Side-chain choices in a minibinder against an M48 peptidase

A histidine belonging to the classic zinc-binding motif of metallopeptidases marks this site on the target, a peptidase M48 domain-containing protein from Burkholderiales. The binder is a 70-residue miniprotein. Every structure and every verdict on binding here comes from computation rather than experiment.

Target sequence: MRWLQVTLLGFGLAHGAQAEDISDVLRRSQQMRLESMPVATDGPKSELIRQSFDLVRRGLPEDVPAELRVVSAGTVAETLHGRIVVVNEALADMPEGARLFVLAHELGHVASHHWQQMDAVYRHWIPAEVTPETTDPVAAPLGREASVTSHRQEFEADAYALRVLRLMGRSSQDAFAAFTQQGMLQDTATHPGTRKRIASLRAEMAGARSGADAE

Starting binder: MSREEEIERKLQIVRDYWKEIGIDPDEVFDSLSDEEYDQDVELLDAFPGSEILVGIIFVHNSFSSFFRRR

This is the structural model for those sequences.
Amino acid sequence: MRWLQVTLLGFGLAHGAQAEDISDVLRRSQQMRLESMPVATDGPKSELIRQSFDLVRRGLPEDVPAELRVVSAGTVAETLHGRIVVVNEALADMPEGARLFVLAHELGHVASHHWQQMDAVYRHWIPAEVTPETTDPVAAPLGREASVTSHRQEFEADAYALRVLRLMGRSSQDAFAAFTQQGMLQDTATHPGTRKRIASLRAEMAGARSGADAE
Amino acid sequence: MSREEEIERKLQIVRDYWKEIGIDPDEVFDSLSDEEYDQDVELLDAFPGSEILVGIIFVHNSFSSFFRRR
């Protein structure tokens, strides 16, 4: 009973009195998101996803420090905190190649340090504590740079996933199977549309074929 | 003023700011699941007075996502 009062005072100081830098705000946002997604019940779907995740990790060209969380709602697949691959249990219903590509794509964000890169974008524009005065003047250029960075990072994660599938002896058709599951989406502020992602993968496959021929 | 009216006031600040930086607010909200929307509202409640920053984070919350924010 008495320790609850001390806990409440500590929380109040942490949330209301402390100036936060932008990295703290981004971490808090992602932590709230992680906590809002229900963990999937143990069973055949979560087991299959775990096996698929372990298979992809063994196929990586390097050790990638990441953990898996299987959820029952809130997302299809994403990476949080630059280290937690969060996937919906419904990923177990995808064709194996599509599932492996999606998992490799999320691991690509970890391996490529995309969280740290985006954090650096935000810190460049908001290097001091977060206030309306430190954020309002830079919102437009920050938003534009964050969008450009996000699109590049998606193309990079797709290319990473393609490389991983090749190292695992899988067909490039696994990548296209993943986009078949997604459907034909338009560009958003954070993600290039499906047409652009497919075109980027075709360019990667053409470059890899040319490199293999030259060797 | 009701909780819903206060949330809408904050969302209007966010919409106005998105328009200023070239982001279509309808595109953002049309891309959200109900769970994602509820999370965004929770974030607005957690950072009173910083609605513009929260609006930037709404767009870029998923640094690393295959499907998020189509």
């Amino acid at each position: 009973m008495r320790w609850l009062q001390v806990t409440l005072l500590g929380f109040g100081l942490a949330h209301g009195a402390q100036a936060e830098d932008i990295s703290d705000v981004l971490r808090r946002s992602q932590q709230m998101r992680l906590e809002s997604m229900p963990v999937a019940t143990d069973g055949p779907k979560s087991e299959l996803i775990r096996q698929s995740f372990d298979l992809v990790r063994r196929g990586l060209p390097e050790d990638v420090p990441a953990e898996l969380r299987v959820v029952s709602a809130g997302t299809v697949a994403e990476t949080l905190h630059g280290r937690i691959v969060v996937v919906n249990e419904a990923l177990a219903d995808m064709p194996e190649g599509a599932r492996l590509f999606v998992l490799a794509h999320e691991l690509g964000h970890v391996a490529s340090h995309h969280w740290q890169q985006m954090d650096a974008v935000y810190r460049h524009w908001i290097p001091a504590e977060v206030t309306p005065e430190t954020t309002d003047p830079v919102a437009a250029p920050l938003g534009r740079e964050a969008s450009v960075t996000s699109h590049r990072q998606e193309f990079e994660a797709d290319a990473y996933a393609l490389r991983v599938l090749r190292l695992m002896g899988r067909s490039s058709q696994d990548a296209f199977a993943a986009f078949t599951q997604q459907g034909m989406l338009q560009d958003t502020a954070t993600h290039p549309g499906t047409r652009k992602r497919i075109a980027s993968l075709r360019a990667e496959m053409a470059g890899a074929r040319s490199g293999a021929d030259a060797e | 003023m009701s909780r819903e009216e206060e949330i809408e006031r904050k969302l209007q600040i966010v919409r106005d700011y998105w328009k200023e930086i070239g982001i279509d607010p309808d595109e953002v909200f049309d891309s959200l699941s109900d769970e994602e929307y509820d999370q965004d509202v929770e974030l607005l409640d957690a950072f009173p007075g910083s609605e513009i920053l929260v609006g930037i984070i709404f767009v870029h919350n998923s640094f690393s996502s295959f499907f998020r924010r189509r």

Each mutant is built on, and compared with, the baseline, meaning the best design so far. All mutations are in the binder.

1. I57->Y and F63->L are made together. I57, in helix 4, rests against target V25 and L26, while loop residue F63 grazes target E154. The mutant comes out behind in the prediction. It has no reliable pose, and neither mutation can be blamed alone.

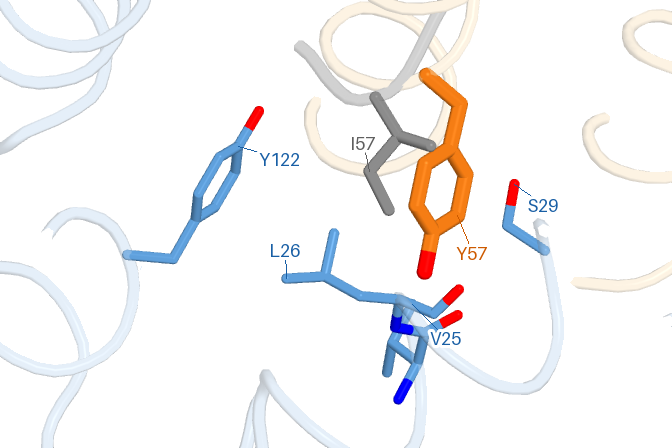
I57->Y overlaid on the earlier pose near target V25, L26, S29 and Y122, with the old side chain gray, the new one orange and target residues blue. Only one of the repeated predictions is pictured each time, with dashes for its possible hydrogen bonds; the discussion ignores those that don't recur across predictions.

2. I52->K alters a helix 4 residue that scarcely reaches target D136 and A139. The prediction puts this mutant ahead, and it becomes the baseline. K52 lies against both residues, and its positive charge plausibly suits the acidic D136, although no salt bridge appears.

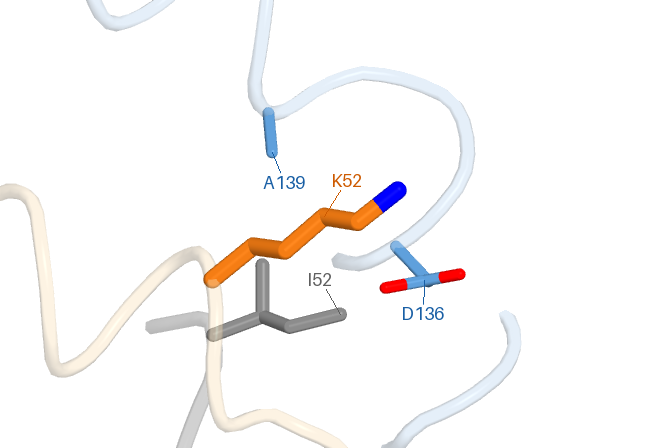
I52->K beside target D136 and A139.

3. L32->S changes a loop residue with no lasting target contact. The result is level with the baseline. Serine finds no partner either, which probably explains the indifference.

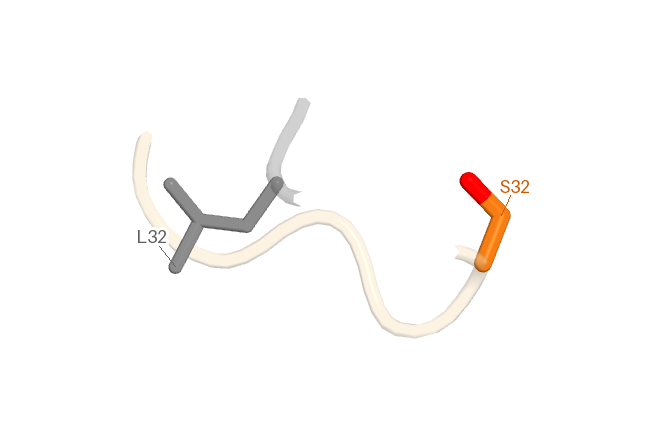
L32->S, with the old binder overlaid on the new pose and no target residue close enough to draw.

4. Y17->L is paired with N61->Q. Y17, in helix 1, touches target A139 and A140 and hydrogen-bonds to the A139 backbone; loop residue N61 hydrogen-bonds to target S29 and touches R33. The pair comes out far ahead in the prediction, and both are kept. L17 still meets both alanines, while Q61 retains the S29 bond, touches target Q30 and bonds to R33 through its own backbone. Binder I21 gains target A140, G143 and R144. Helix 1 may sit closer with leucine, but the two mutations' shares cannot be separated.

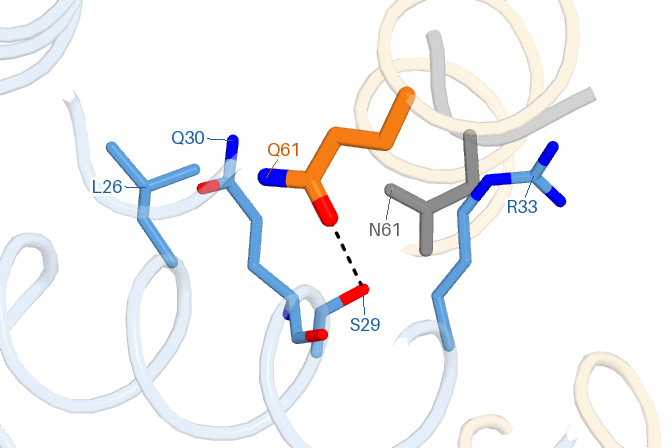
N61->Q among target L26, S29, Q30 and R33.

5. F47->N removes a loop ring that lies against target E20, V25 and V130. The mutant ties with the baseline, so F47 stays. N47 hydrogen-bonds to target R28, perhaps offsetting the lost packing.

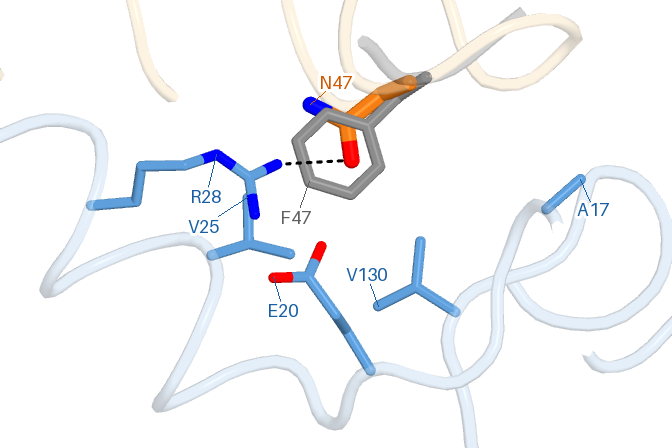
F47->N near target E20, V25, R28 and V130.

6. I56->V shortens a helix 4 side chain touching target Y122 and G143. It comes out neither ahead nor behind. Valine keeps both contacts and adds target A139 and L142, so a smaller nonpolar group apparently suffices.

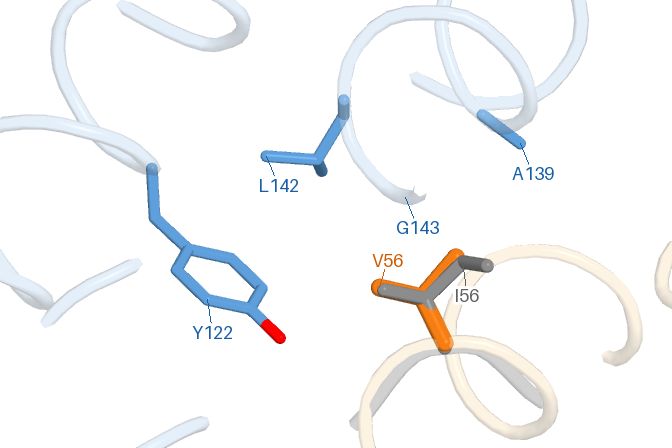
I56->V with target Y122, A139, L142 and G143.

7. E35->D trims a helix 3 residue that only brushes target S36. The prediction is essentially unchanged. D35 has no stable contact, but there is probably little to lose here.

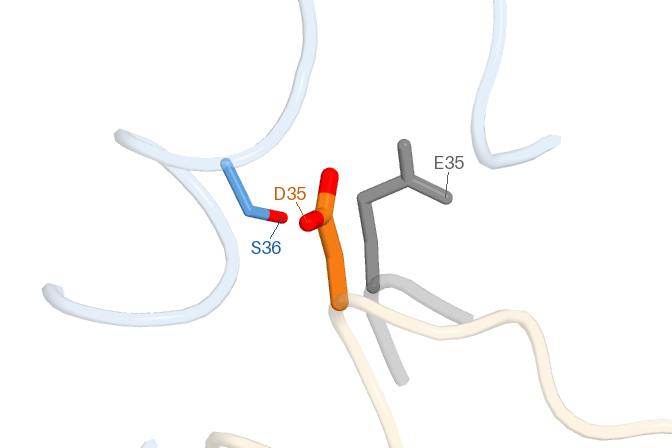
E35->D near target S36.

8. L53->D replaces a helix 4 leucine nestled among target I22, Y122, I126, V130 and T135. This mutant falls far behind in the prediction and cannot be placed with confidence. The likely cost is that of taking a carboxylate out of water and into a mostly nonpolar pocket.

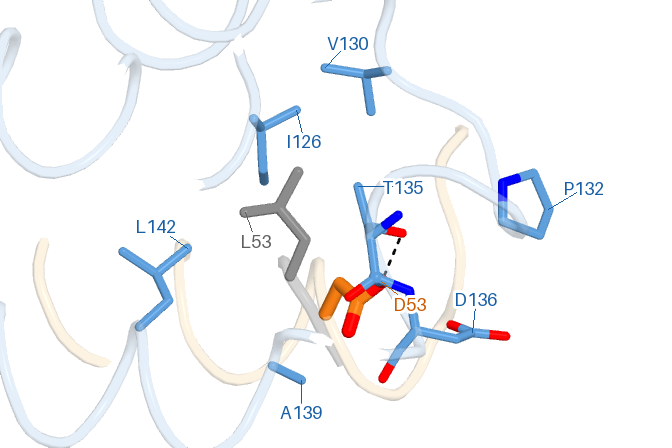
L53->D with target I126, V130, T135, D136 and L142.

9. E42->N accompanies K52->F. E42, in helix 3, contacts target M32, and K52 contacts target A139. Together the mutations come out far behind in the prediction. N42 only skims M32, while F52 meets target D136 and A139. Losing the positive charge beside D136 may matter, though this mutant does not isolate that effect.

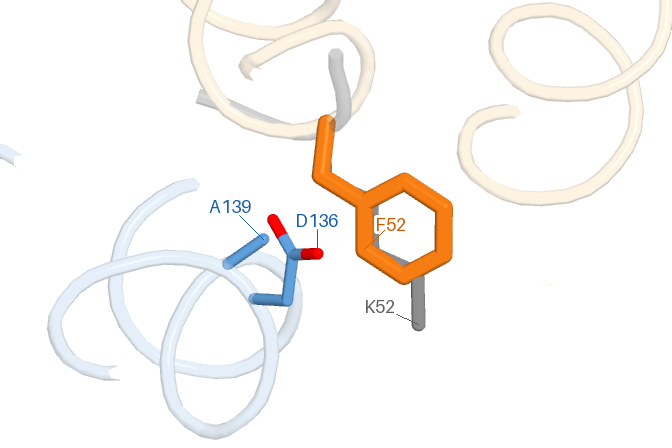
K52->F beside target D136 and A139.

10. S50->E lengthens a loop residue that hydrogen-bonds to target T135 and the T131 backbone. The mutant comes out ahead in the prediction and is the new baseline. E50 keeps both bonds and lies along target V130, T131, P132 and T135. The added packing seems to outweigh any repulsion from nearby target D136.

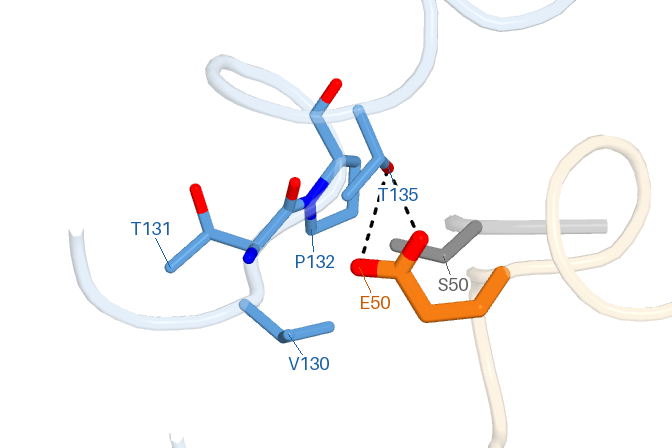
S50->E alongside target V130, T131, P132 and T135.

11. E42->A cuts back a glutamate that now only grazes target M32. Mutant and baseline come out even. Alanine makes similarly faint contact, suggesting that the acid contributes little.

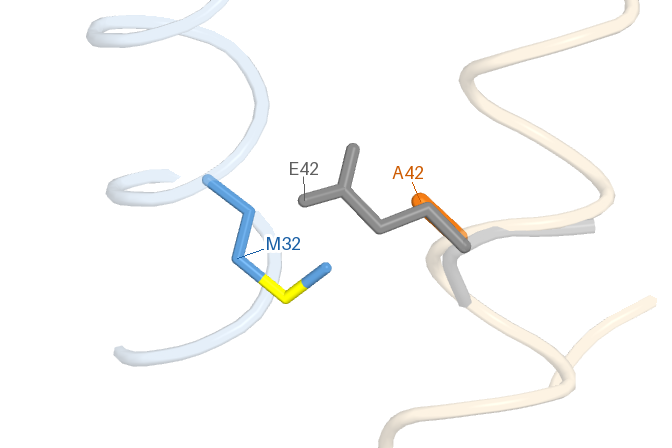
E42->A near target M32.

12. H60->F swaps a helix 4 ring resting on target A146, S147 and T190. Neither version pulls ahead, and H60 remains. Phenylalanine keeps those neighbours and adds target S150 and A189; either ring appears to cover this surface adequately.

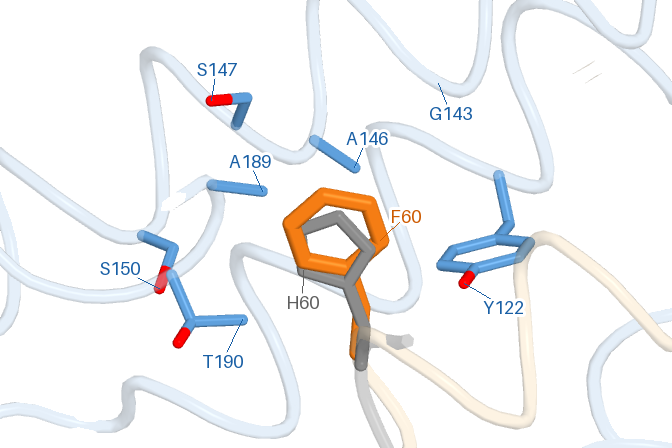
H60->F among target A146, S147, S150, A189 and T190.

13. I57->F enlarges a side chain now touching target L26 and Y122. The prediction is level. F57 retains both and reaches target V25 and S29. Since a ring fits, the setback in mutant 1 may reflect the tyrosine hydroxyl, F63->L or the different baseline.

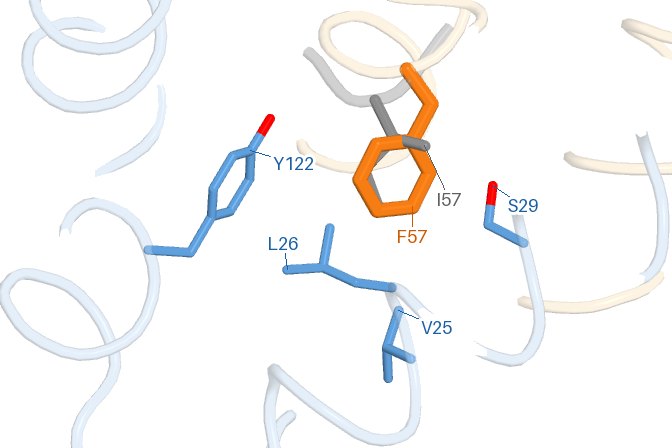
I57->F with target V25, L26, S29 and Y122.

14. I56->Q puts an amide where isoleucine meets target Y122 and G143. In the prediction, it comes out behind. Q56 keeps G143 but loses Y122. Given that valine is tolerated, nonpolar contact with that tyrosine is probably what counts.

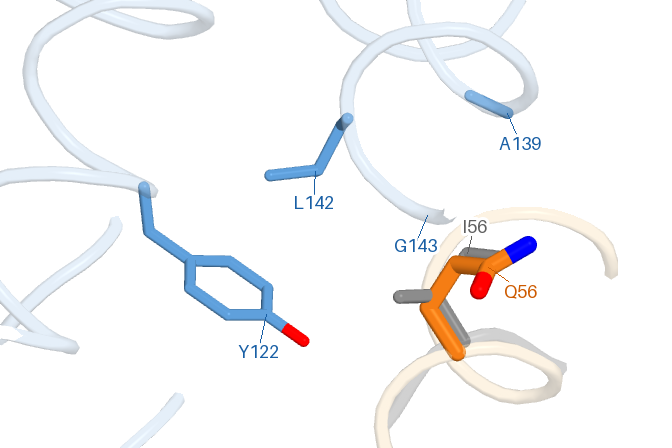
I56->Q with target Y122, A139, L142 and G143.

15. E42->L replaces the glutamate at the fringe of target M32 with a hydrophobic residue. The outcome is a tie. Leucine hardly reaches M32 either. Tolerance of both alanine and leucine points toward K52->F as the trouble in mutant 9, without proving it.

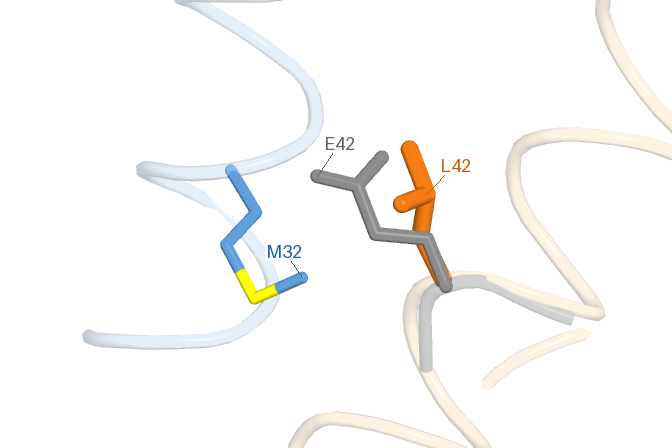
E42->L near target M32.

16. F66->H changes a loop residue enclosed by target F101, V102, A178, F179, R197 and the motif histidine, H105. Its backbone hydrogen-bonds to target R197 and the A77 backbone. The mutant comes out level in the prediction, so F66 is retained. H66 keeps only packing against R197, and the contacts do not explain why that loss goes unpenalized.

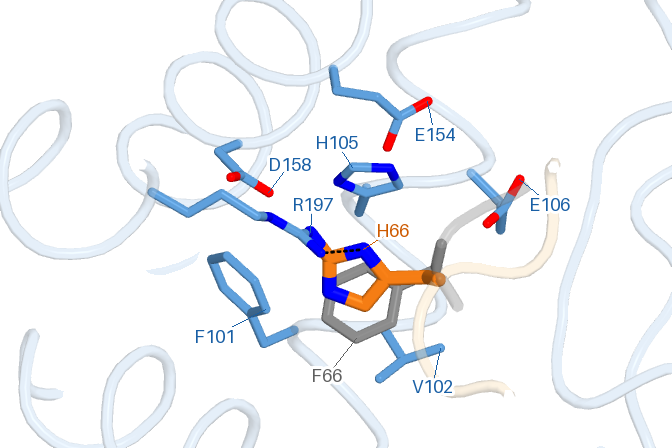
F66->H among target F101, V102, H105, E106 and R197.

17. L53->N places a neutral amide where leucine touches target I22, Y122 and T135. The prediction leaves it far behind, with no trustworthy pose. Since aspartate fares likewise, the likely problem is loss of the hydrophobic side chain rather than charge alone.

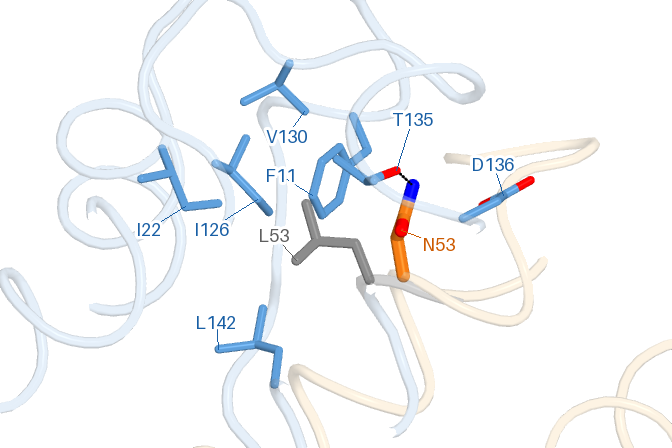
L53->N with target I22, I126, V130, T135 and L142.

The best design overall is mutant 10, carrying Y17->L, S50->E, I52->K and N61->Q. It comes out far ahead of the start in the prediction, with a confidently modelled interface.

Final binder: MSREEEIERKLQIVRDLWKEIGIDPDEVFDSLSDEEYDQDVELLDAFPGEEKLVGIIFVHQSFSSFFRRR

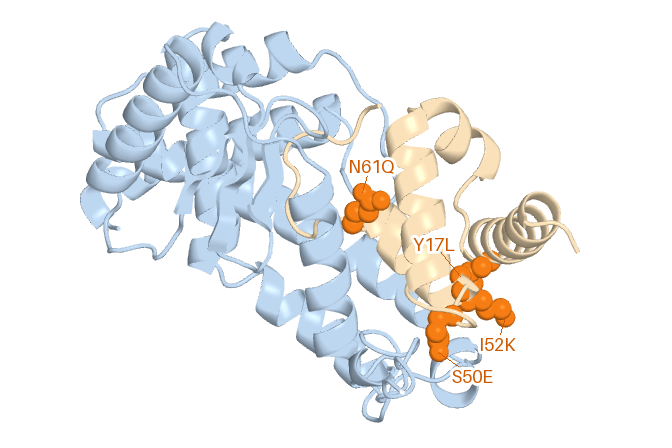
The whole final complex, with the target pale blue, the binder pale orange and side chains that differ from the start as orange spheres.

The predictions favor a binder that presents a nonpolar face of helix 4 to target Y122 and its neighbours: leucine at 53, isoleucine or valine at 56, and isoleucine or phenylalanine at 57. Around that core they favor lysine at 52 beside target D136, glutamate at 50 along target V130 to T135, and leucine at 17 together with glutamine at 61. Binder F66 fills the pocket by target H105, although histidine fares as well there, and binder positions 32, 35, 47 and 60 accept the replacements tried, as 42 accepts alanine or leucine. The choices to avoid are aspartate or asparagine at 53, glutamine at 56, and the pairings of E42->N with K52->F and I57->Y with F63->L.